The target is 8-oxo-dGTP diphosphatase from a Planctomycetota bacterium.

Target sequence: MSVIAVAVVVRHGCVLVGRRAENAPEAAGLDEFPGGKVEAGEAPASAAARECLEESGIAVRIDGLLHRASSVATHGPLEILFFAASALDDREEPLVPFAWIPITELAGRCFPPANARVVELLAQGRS

Starting nanobody, numbered sequentially along its chain: EVQLVESGGGVVQPGGSLRLSCVASRISISSTIMAWYRQTPGNQRDWLATIGPNGRTRYADSVKGRFTVSRDNAKNTVYLQMNSLRPEDTALYYCRDGSTGYWGQGTLVTVSS

Predicted starting complex, target first:
Amino acid sequence: MSVIAVAVVVRHGCVLVGRRAENAPEAAGLDEFPGGKVEAGEAPASAAARECLEESGIAVRIDGLLHRASSVATHGPLEILFFAASALDDREEPLVPFAWIPITELAGRCFPPANARVVELLAQGRS
Amino acid sequence: EVQLVESGGGVVQPGGSLRLSCVASRISISSTIMAWYRQTPGNQRDWLATIGPNGRTRYADSVKGRFTVSRDNAKNTVYLQMNSLRPEDTALYYCRDGSTGYWGQGTLVTVSS
Repeated sequence: MSVIAVAVVVRHGCVLVGRRAENAPEAAGLDEFPGGKVEAGEAPASAAARECLEESGIAVRIDGLLHRASSVATHGPLEILFFAASALDDREEPLVPFAWIPITELAGRCFPPANARVVELLAQGRS
Repeated sequence: EVQLVESGGGVVQPGGSLRLSCVASRISISSTIMAWYRQTPGNQRDWLATIGPNGRTRYADSVKGRFTVSRDNAKNTVYLQMNSLRPEDTALYYCRDGSTGYWGQGTLVTVSS
């Protein structure tokens, strides 16, 4: 079982979102939250914080599990754990390609299917 | 307040090596994620390497195999060993504490003949 941990970072009505490069081989132009594989011996919440720091430059506190998605990939079962997170310094700007995107604008953006439920939850005013 | 002080930067020829140090105060590096970043002129900071409390290391593809992050808990110091340096490695190098988000002031590395 592979586990992916994702940080859903909300700040002042915005959420931290990265935009895939236009020259990406797949999913070009799709949005994503910071995240990645949980390493051996690593707690999933810690992985979400670590990936967010590495990819976006935003240091976060993990507030809790927001949503769990399951899938089957070519390498076997895949779990994606979405953690609610808060920026430690809410004035810090993220590294490209990440940006603070107003939650009210998420409905008009394209996310991979695994992210769809979280986007819906954010749009319903959960933040 | 947390302080992170980087040192060990300097001028080196292509193919050379440098070891950077980051001395931390008011935090214990053994209980937090510590990371190295660099910033080239006109660009944002890029992540290079991470060392976690369990000692596990991760590297950006651009430096994997050439750079090694390590730490000395007794000295509360994180190191970045940089080998096989290239002109594109010229940058200001920063240490960062993942638990507070605090940045060091940076140390300059210039790779030039």

All structures and binding outcomes here are computed predictions, and none has been measured.

## Variant 1: R58G

The binder's R58, in CDR2, forms salt bridges with the target's E39, E51 and E54 and lies against the like-charged R50. Is replacing it with glycine expected to compromise binding?

Prediction: Yes, severely. The variant has no reliable docked position. Glycine removes both reach and positive charge, probably leaving the acidic cluster without a partner.

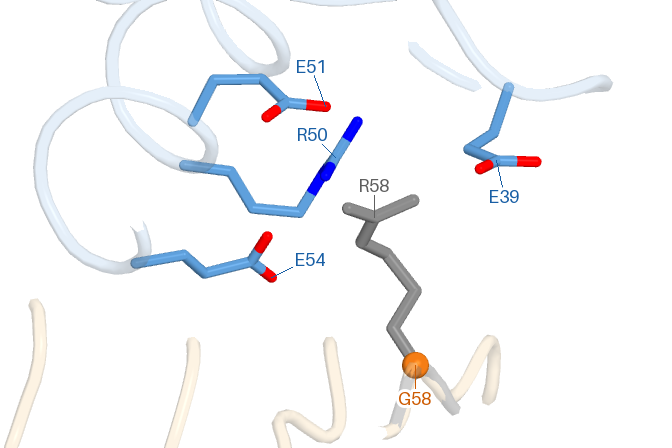
R58G overlaid on the starting pose near E39, R50, E51 and E54, with the old side chain gray, the new residue orange and target residues blue. Only one of the repeated predictions is pictured each time, with dashes for its possible hydrogen bonds; a bond that most other predictions lack is treated as absent in the text.

## Variant 2: I33Y

The binder's I33, in CDR1, rests against R50 on a target helix. Is I33Y a stronger binder than the parent, our best design so far?

Prediction: Yes, stronger. Tyrosine keeps the R50 contact, adds packing against S46 and hydrogen-bonds to E42. Its ring seems to cover more of the helix while its hydroxyl reaches the neighboring loop. I33Y becomes the parent.

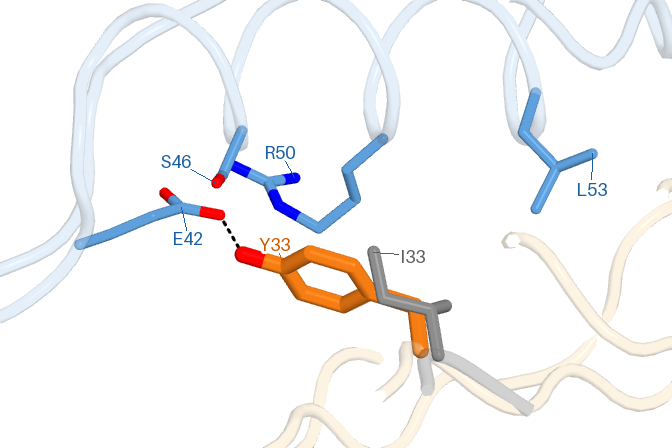
I33Y with the target's E42, S46, R50 and L53.

## Variant 3: R56I/T100L

The binder's R56, in CDR2, hydrogen-bonds to the backbone of the target's A40, while T100, in CDR3, grazes the target's L88. Is R56I/T100L predicted to be the better binder here?

Prediction: No, far worse. I56 lies against E39 and E42, L100 still only brushes L88, and the binder's R58 gains packing against E39. The lost hydrogen bond may matter, but either mutation could be responsible.

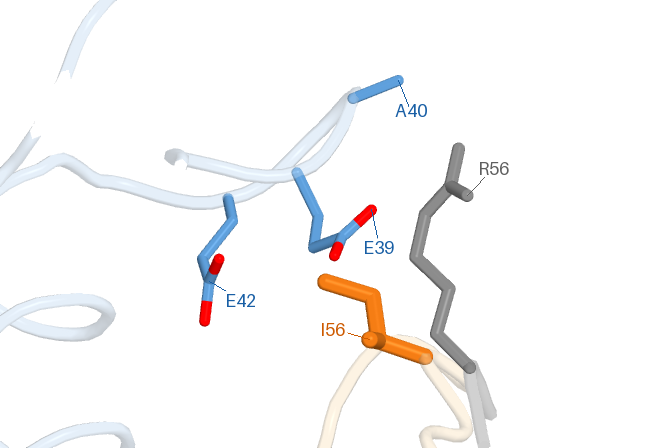
R56I with the target's E39, A40 and E42.

## Variant 4: R58S

Serine puts a small polar group where the binder's R58 pairs with the target's E39, E51 and E54. Does R58S hold on to the target more tightly?

Prediction: Seemingly not; its grip loosens greatly. S58 makes only faint contact with E54, and the binder's R56 now leans on E39. A short, neutral side chain apparently cannot stand in for the salt bridges.

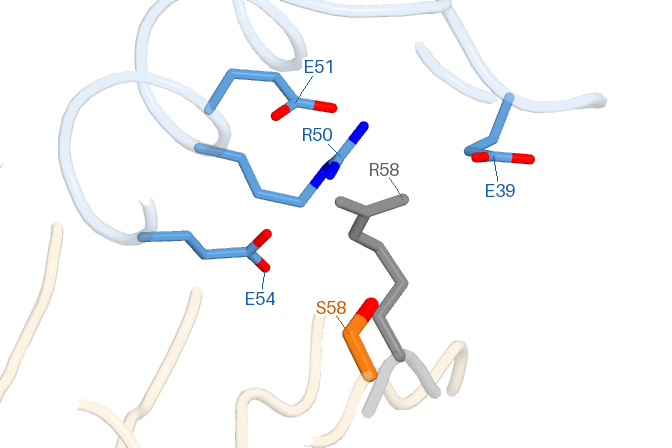
R58S with the target's E39, R50, E51 and E54.

## Variant 5: R96N

The binder's R96, in CDR3, lies against the target's L53, hydrogen-bonds to the G57 backbone and forms a salt bridge with E92. Can you tell whether R96N compromises binding?

Prediction: It does, badly, and no dependable pose emerges. Asparagine can donate hydrogen bonds, but it is uncharged and probably too short to link these parts of the target.

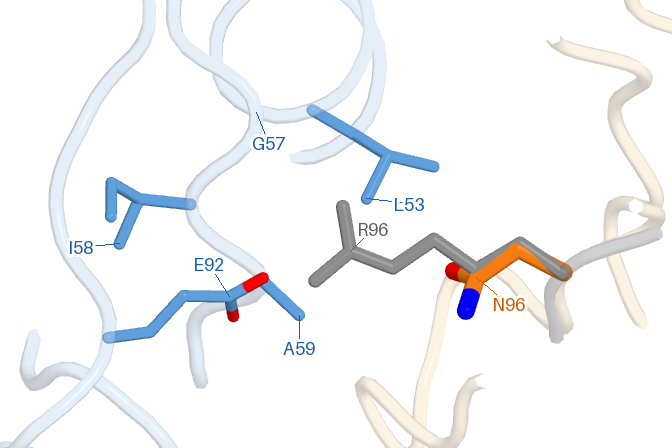
R96N overlaid on the parent's pose near the target's L53, G57, I58, A59 and E92.

## Variant 6: R58Y/T100N

Tyrosine replaces the binder's R58 amid the target's glutamates, and asparagine replaces T100 at the edge of the target's L88. Is R58Y/T100N a stronger binder than the parent?

Prediction: No, much weaker. Its placement is uncertain. Losing the charge at 58 is a plausible cause, though this pair cannot separate the two mutations.

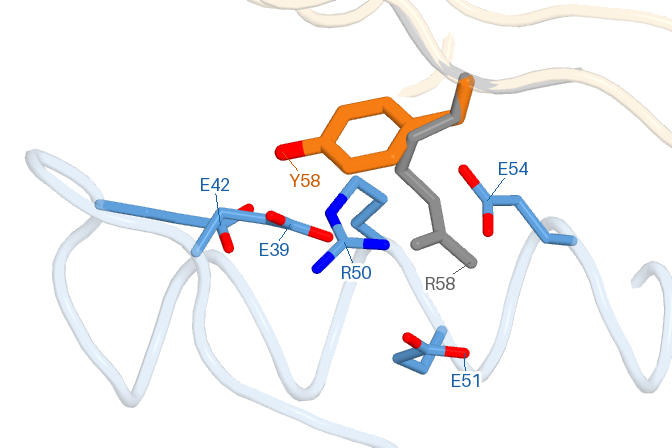
R58Y overlaid on the parent's pose near the target's E39, E42, R50, E51 and E54.

## Variant 7: R58L/R96S

The binder's R58 pairs with the target's E39, E51 and E54, and its R96 with E92. With leucine and serine in their places, is this predicted to be the better binder?

Prediction: No, far worse, with no convincing complex. Neither replacement can form a salt bridge, so both acidic sites presumably lose their partners. The individual costs remain unknown.

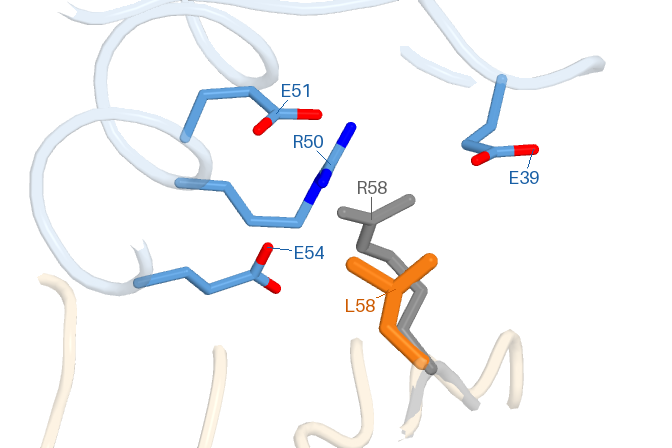
R58L overlaid on the parent's pose near the target's E39, R50, E51 and E54.

## Variant 8: Y33F/R58Y

Y33F removes the binder hydroxyl that bonds to the target's E42, keeping the ring that meets S46 and R50. R58Y removes the charge facing E39, E51 and E54. Does this variant hold on more tightly?

Prediction: Seemingly not; its grip is far looser, and its pose is unresolved. Because position 58 changes too, we cannot say what the hydroxyl alone is worth.

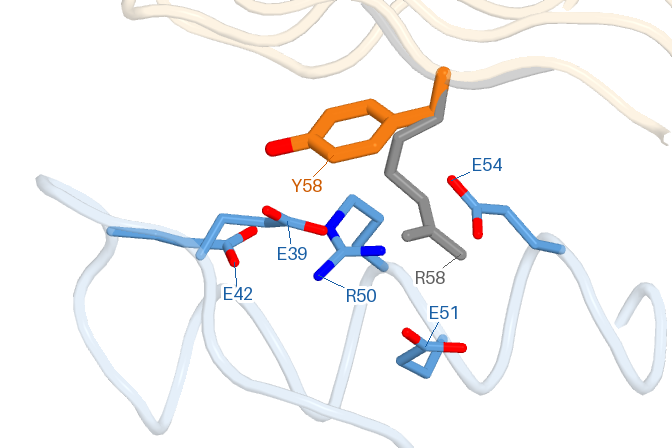
The R58Y mutation of this pair, overlaid on the parent's pose near the target's E39, E42, R50, E51 and E54.

## Variant 9: Y33R/R96Q

Arginine replaces the binder's Y33 beside the target's E42, S46 and R50, while glutamine replaces R96 beside L53, G57 and E92. Should we expect Y33R/R96Q to compromise binding?

Prediction: Yes, heavily. No trustworthy pose is found. R33 might be repelled by the target's R50, and Q96 has no charge to offer E92; either could account for the loss.

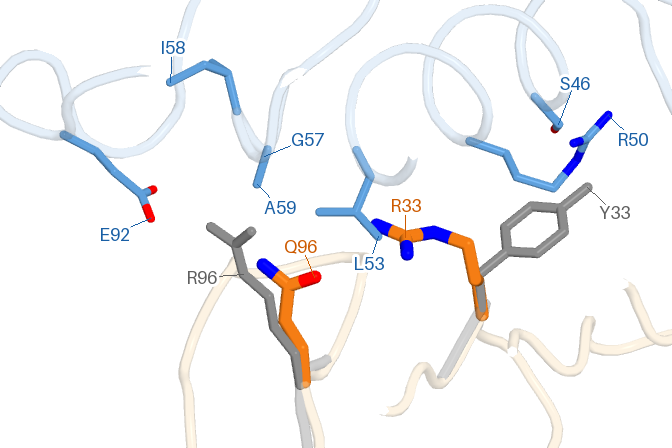
Y33R/R96Q overlaid on the parent's pose near the target's S46, R50, L53, G57, I58, A59 and E92.

## Variant 10: R58Y

Now tyrosine is the sole change, replacing the binder arginine that engages the target's E39, R50, E51 and E54. Is R58Y a stronger binder than the parent?

Prediction: No, much weaker, with no settled position on the target. This mutation alone could explain the results for variants 6 and 8. Bulk and a hydroxyl seem poor substitutes for positive charge here.

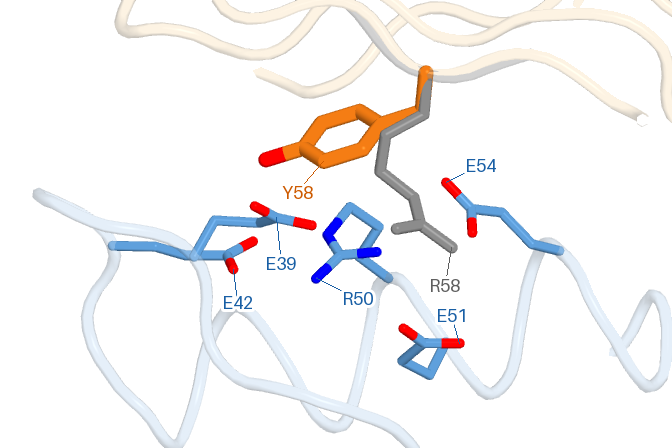
R58Y alone, overlaid on the parent's pose near the target's E39, E42, R50, E51 and E54.

## Variant 11: G101A

The binder's G101, in CDR3, only skims the target's A59 and L88. Is G101A predicted to be the better binder here?

Prediction: Yes, better. Alanine settles against D89 in a target loop. Its methyl group may fill a small gap, and replacing glycine may also steady CDR3. The parent now carries I33Y/G101A.

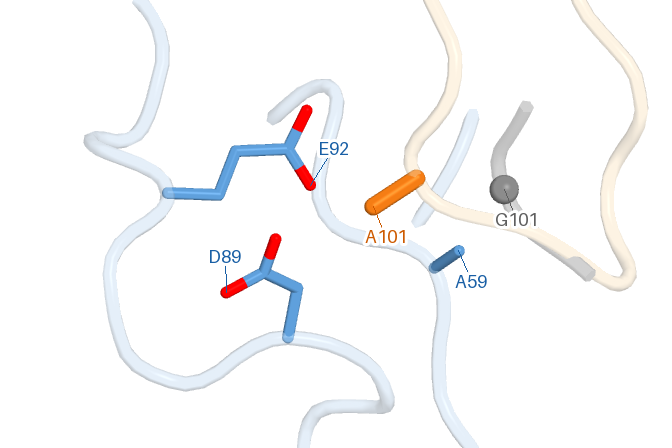
G101A with the target's A59, D89 and E92.

## Variant 12: T100F

Next door, the binder's T100 lightly touches the target's A59 and L88. Does T100F hold on to the target more tightly?

Prediction: Seemingly not; its grip loosens sharply, and the docking becomes unreliable. Threonine's faint contacts do not explain so large a loss. A bulky ring might crowd the interface or disturb CDR3, which also casts suspicion on T100L in variant 3.

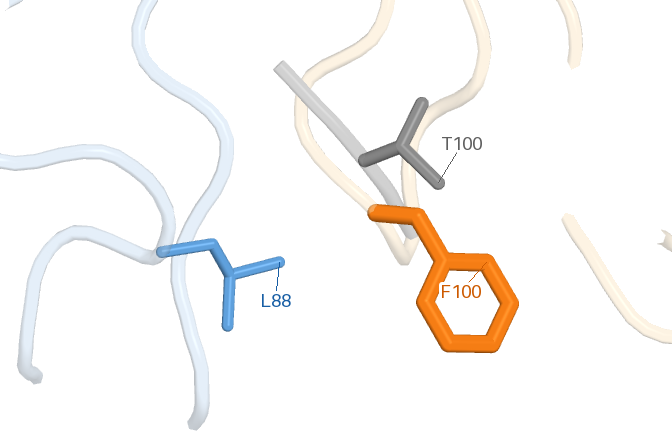
T100F with the target's L88.

## Variant 13: Y33R/R56T

The binder's Y33 contacts the target's E42, S46 and R50, and in this parent R56 forms a salt bridge with E39. Can you tell whether Y33R/R56T compromises binding?

Prediction: Yes, it is badly compromised, with no credible pose. The variant gives up the tyrosine's contacts and the salt bridge together. Both variants containing R33 fare poorly, but neither isolates it.

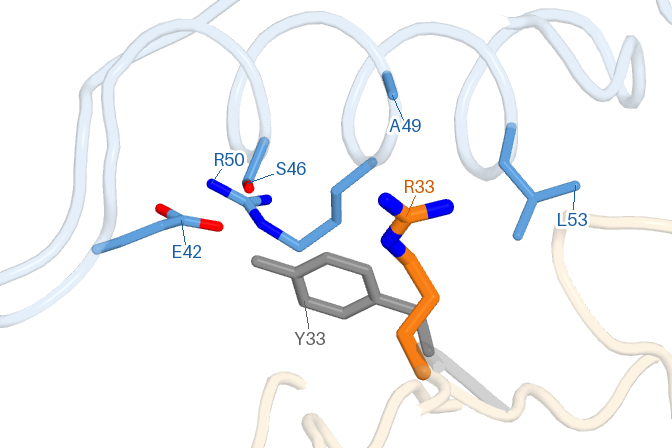
Y33R overlaid on the parent's pose near the target's E42, S46, A49, R50 and L53.

## Variant 14: Y33K

Lysine alone now replaces the binder's Y33, which bonds to the target's E42 and covers S46 and R50. Is Y33K a stronger binder than the parent?

Prediction: No, far weaker, and its placement is unclear. Lysine could in principle pair with E42, but it would also bring positive charge near R50. Since isoleucine and tyrosine both dock, this site seems to prefer an uncharged packing surface.

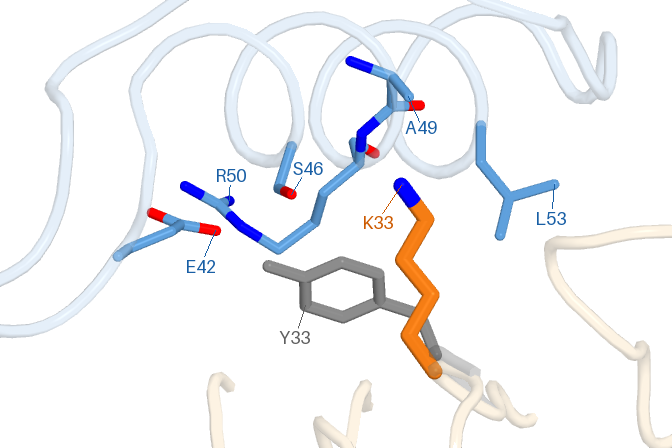
Y33K overlaid on the parent's pose near the target's E42, S46, A49, R50 and L53.

## Variant 15: T32N/R56L

The binder's T32, in CDR1, has no lasting contact with the target, while R56 forms its salt bridge with the target's E39. Is T32N/R56L predicted to be the better binder here?

Prediction: Yes, better. N32 also makes no persistent contact, and L56 rests against E39. The charge at 56 is therefore dispensable in this setting, perhaps because the binder's R58 still pairs with E39. The contacts do not clearly explain the gain, and neither mutation can take sole credit. Both join I33Y/G101A in the parent.

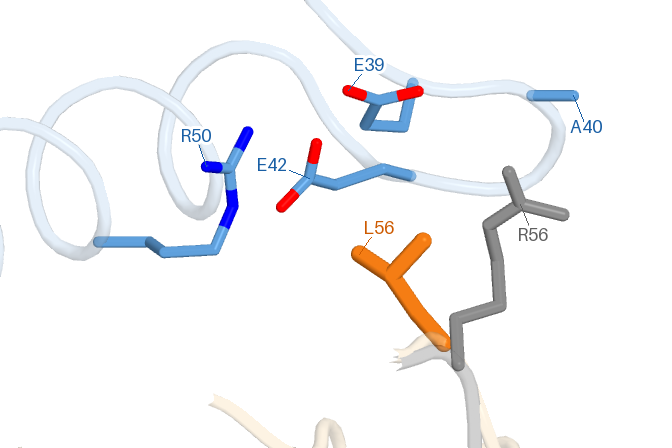
R56L with the target's E39, A40, E42 and R50.

## Variant 16: R58N

In this parent, the binder's R58 lies against the target's E39 and R50 and keeps its salt bridges to E39, E51 and E54. Does R58N hold on more tightly?

Prediction: Seemingly not; its grip is much looser. N58 merely brushes R50 and E54. Removing the like charge beside R50 apparently does not repay the lost salt bridges.

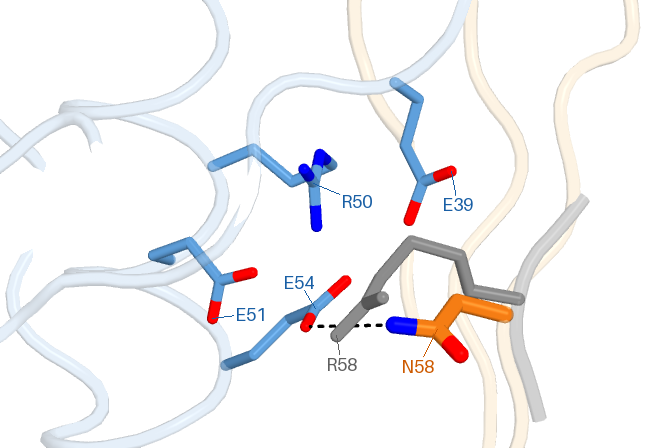
R58N with the target's E39, R50, E51 and E54.

## Variant 17: R58S

Serine again replaces the binder's R58 opposite the target's E39, E51 and E54, this time with N32, L56 and A101 present. Is R58S expected to compromise binding in this setting?

Prediction: Yes, severely. S58 makes only glancing contact with R50 and E54. As in variant 4, it likely lacks the reach and charge required, and the intervening mutations do not compensate.

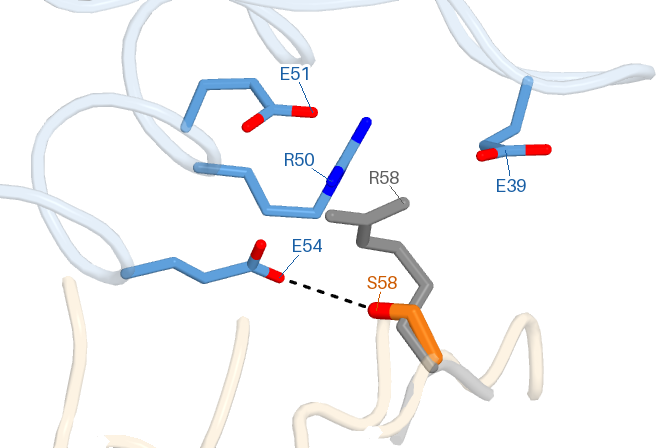
R58S in the updated parent, with the target's E39, R50, E51 and E54.

## Variant 18: R96Y

Tyrosine brings a large side chain to where the binder's R96 meets the target's L53, G57 backbone and E92. Is R96Y a stronger binder than the parent?

Prediction: No, much weaker, without a well-defined pose. A ring could cover L53, but it cannot form the salt bridge to E92. Together with R96N, this suggests that arginine's charge and flexible reach matter more than size alone.

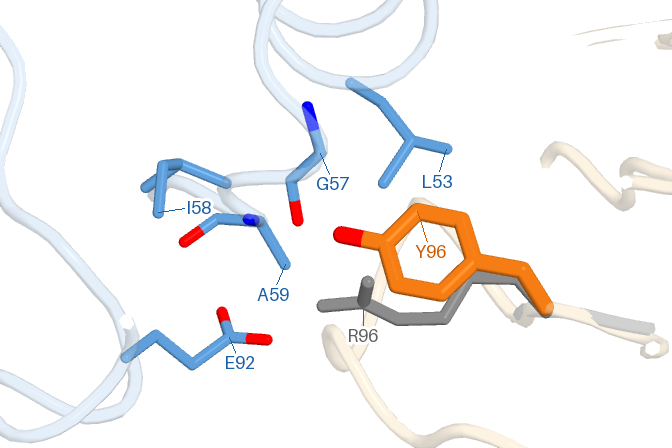
R96Y overlaid on the parent's pose near the target's L53, G57, I58, A59 and E92.

## Variant 19: T50S/G98L

The binder's T50, in CDR2, sits against the target's R50 and hydrogen-bonds to E54. The binder's G98, in CDR3, grazes the target's L53, A59 and L88. Is T50S/G98L predicted to be the better binder here?

Prediction: No, far worse, and no reliable complex emerges. Serine keeps a hydroxyl but loses a methyl group, while leucine may not fit the space or backbone shape that glycine allows. The two effects cannot be separated.

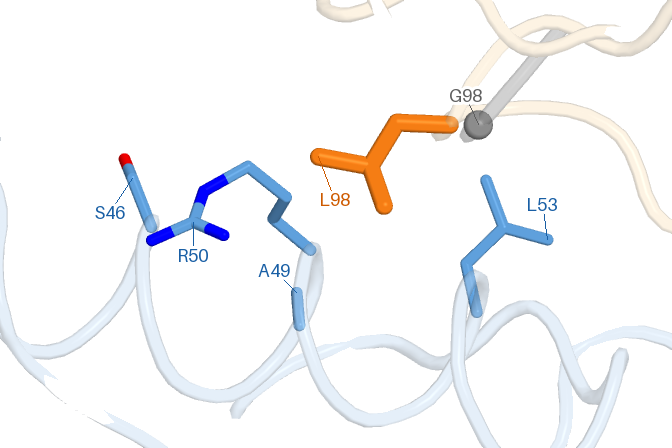
G98L with the target's S46, A49, R50 and L53.

## What this target wants

The best design is T32N/I33Y/R56L/G101A, predicted to bind far better than the starting nanobody, with a confidently modelled interface.

Final sequence: EVQLVESGGGVVQPGGSLRLSCVASRISISSNYMAWYRQTPGNQRDWLATIGPNGLTRYADSVKGRFTVSRDNAKNTVYLQMNSLRPEDTALYYCRDGSTAYWGQGTLVTVSS

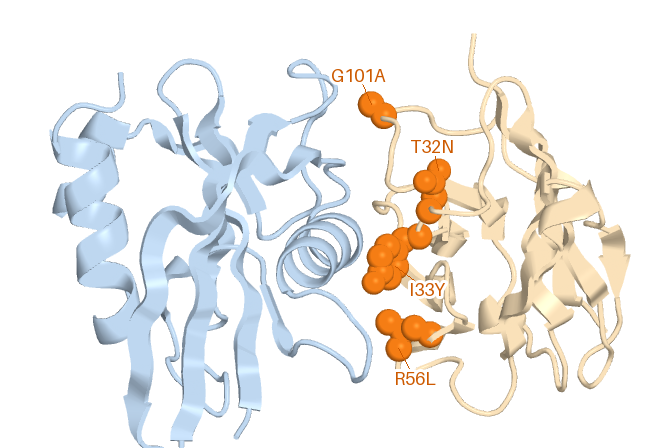
The final complex, with the target pale blue, the binder pale orange and side chains that differ from the start as orange spheres.

The predictions favor arginine at two binder positions: R58 facing the target's E39, E51 and E54, and R96 linking L53, the G57 backbone and E92. At binder position 33 they favor tyrosine, whose ring covers S46 and R50 while its hydroxyl reaches E42. Alanine at 101 adds a small packing surface, against D89 and E92 in the final model. Leucine at 56 fits against E39, though its support comes only in combination with N32.

Other binder contacts persist from start to finish. T50 meets the target's R50 and E54, and in the framework Y37 bonds to the L53 backbone, W47 rests on E54, W103 bonds to E92, and Q44 lies along L95 and V96, bonding to the latter's backbone. None is mutated alone, so their individual importance is untested.

The predictions argue against neutral replacements at 58 or 96, positive charge at 33, phenylalanine at 100 and the T50S/G98L pair. They favor keeping the arginines that meet the target's glutamates and adding well-fitted, uncharged surface around them.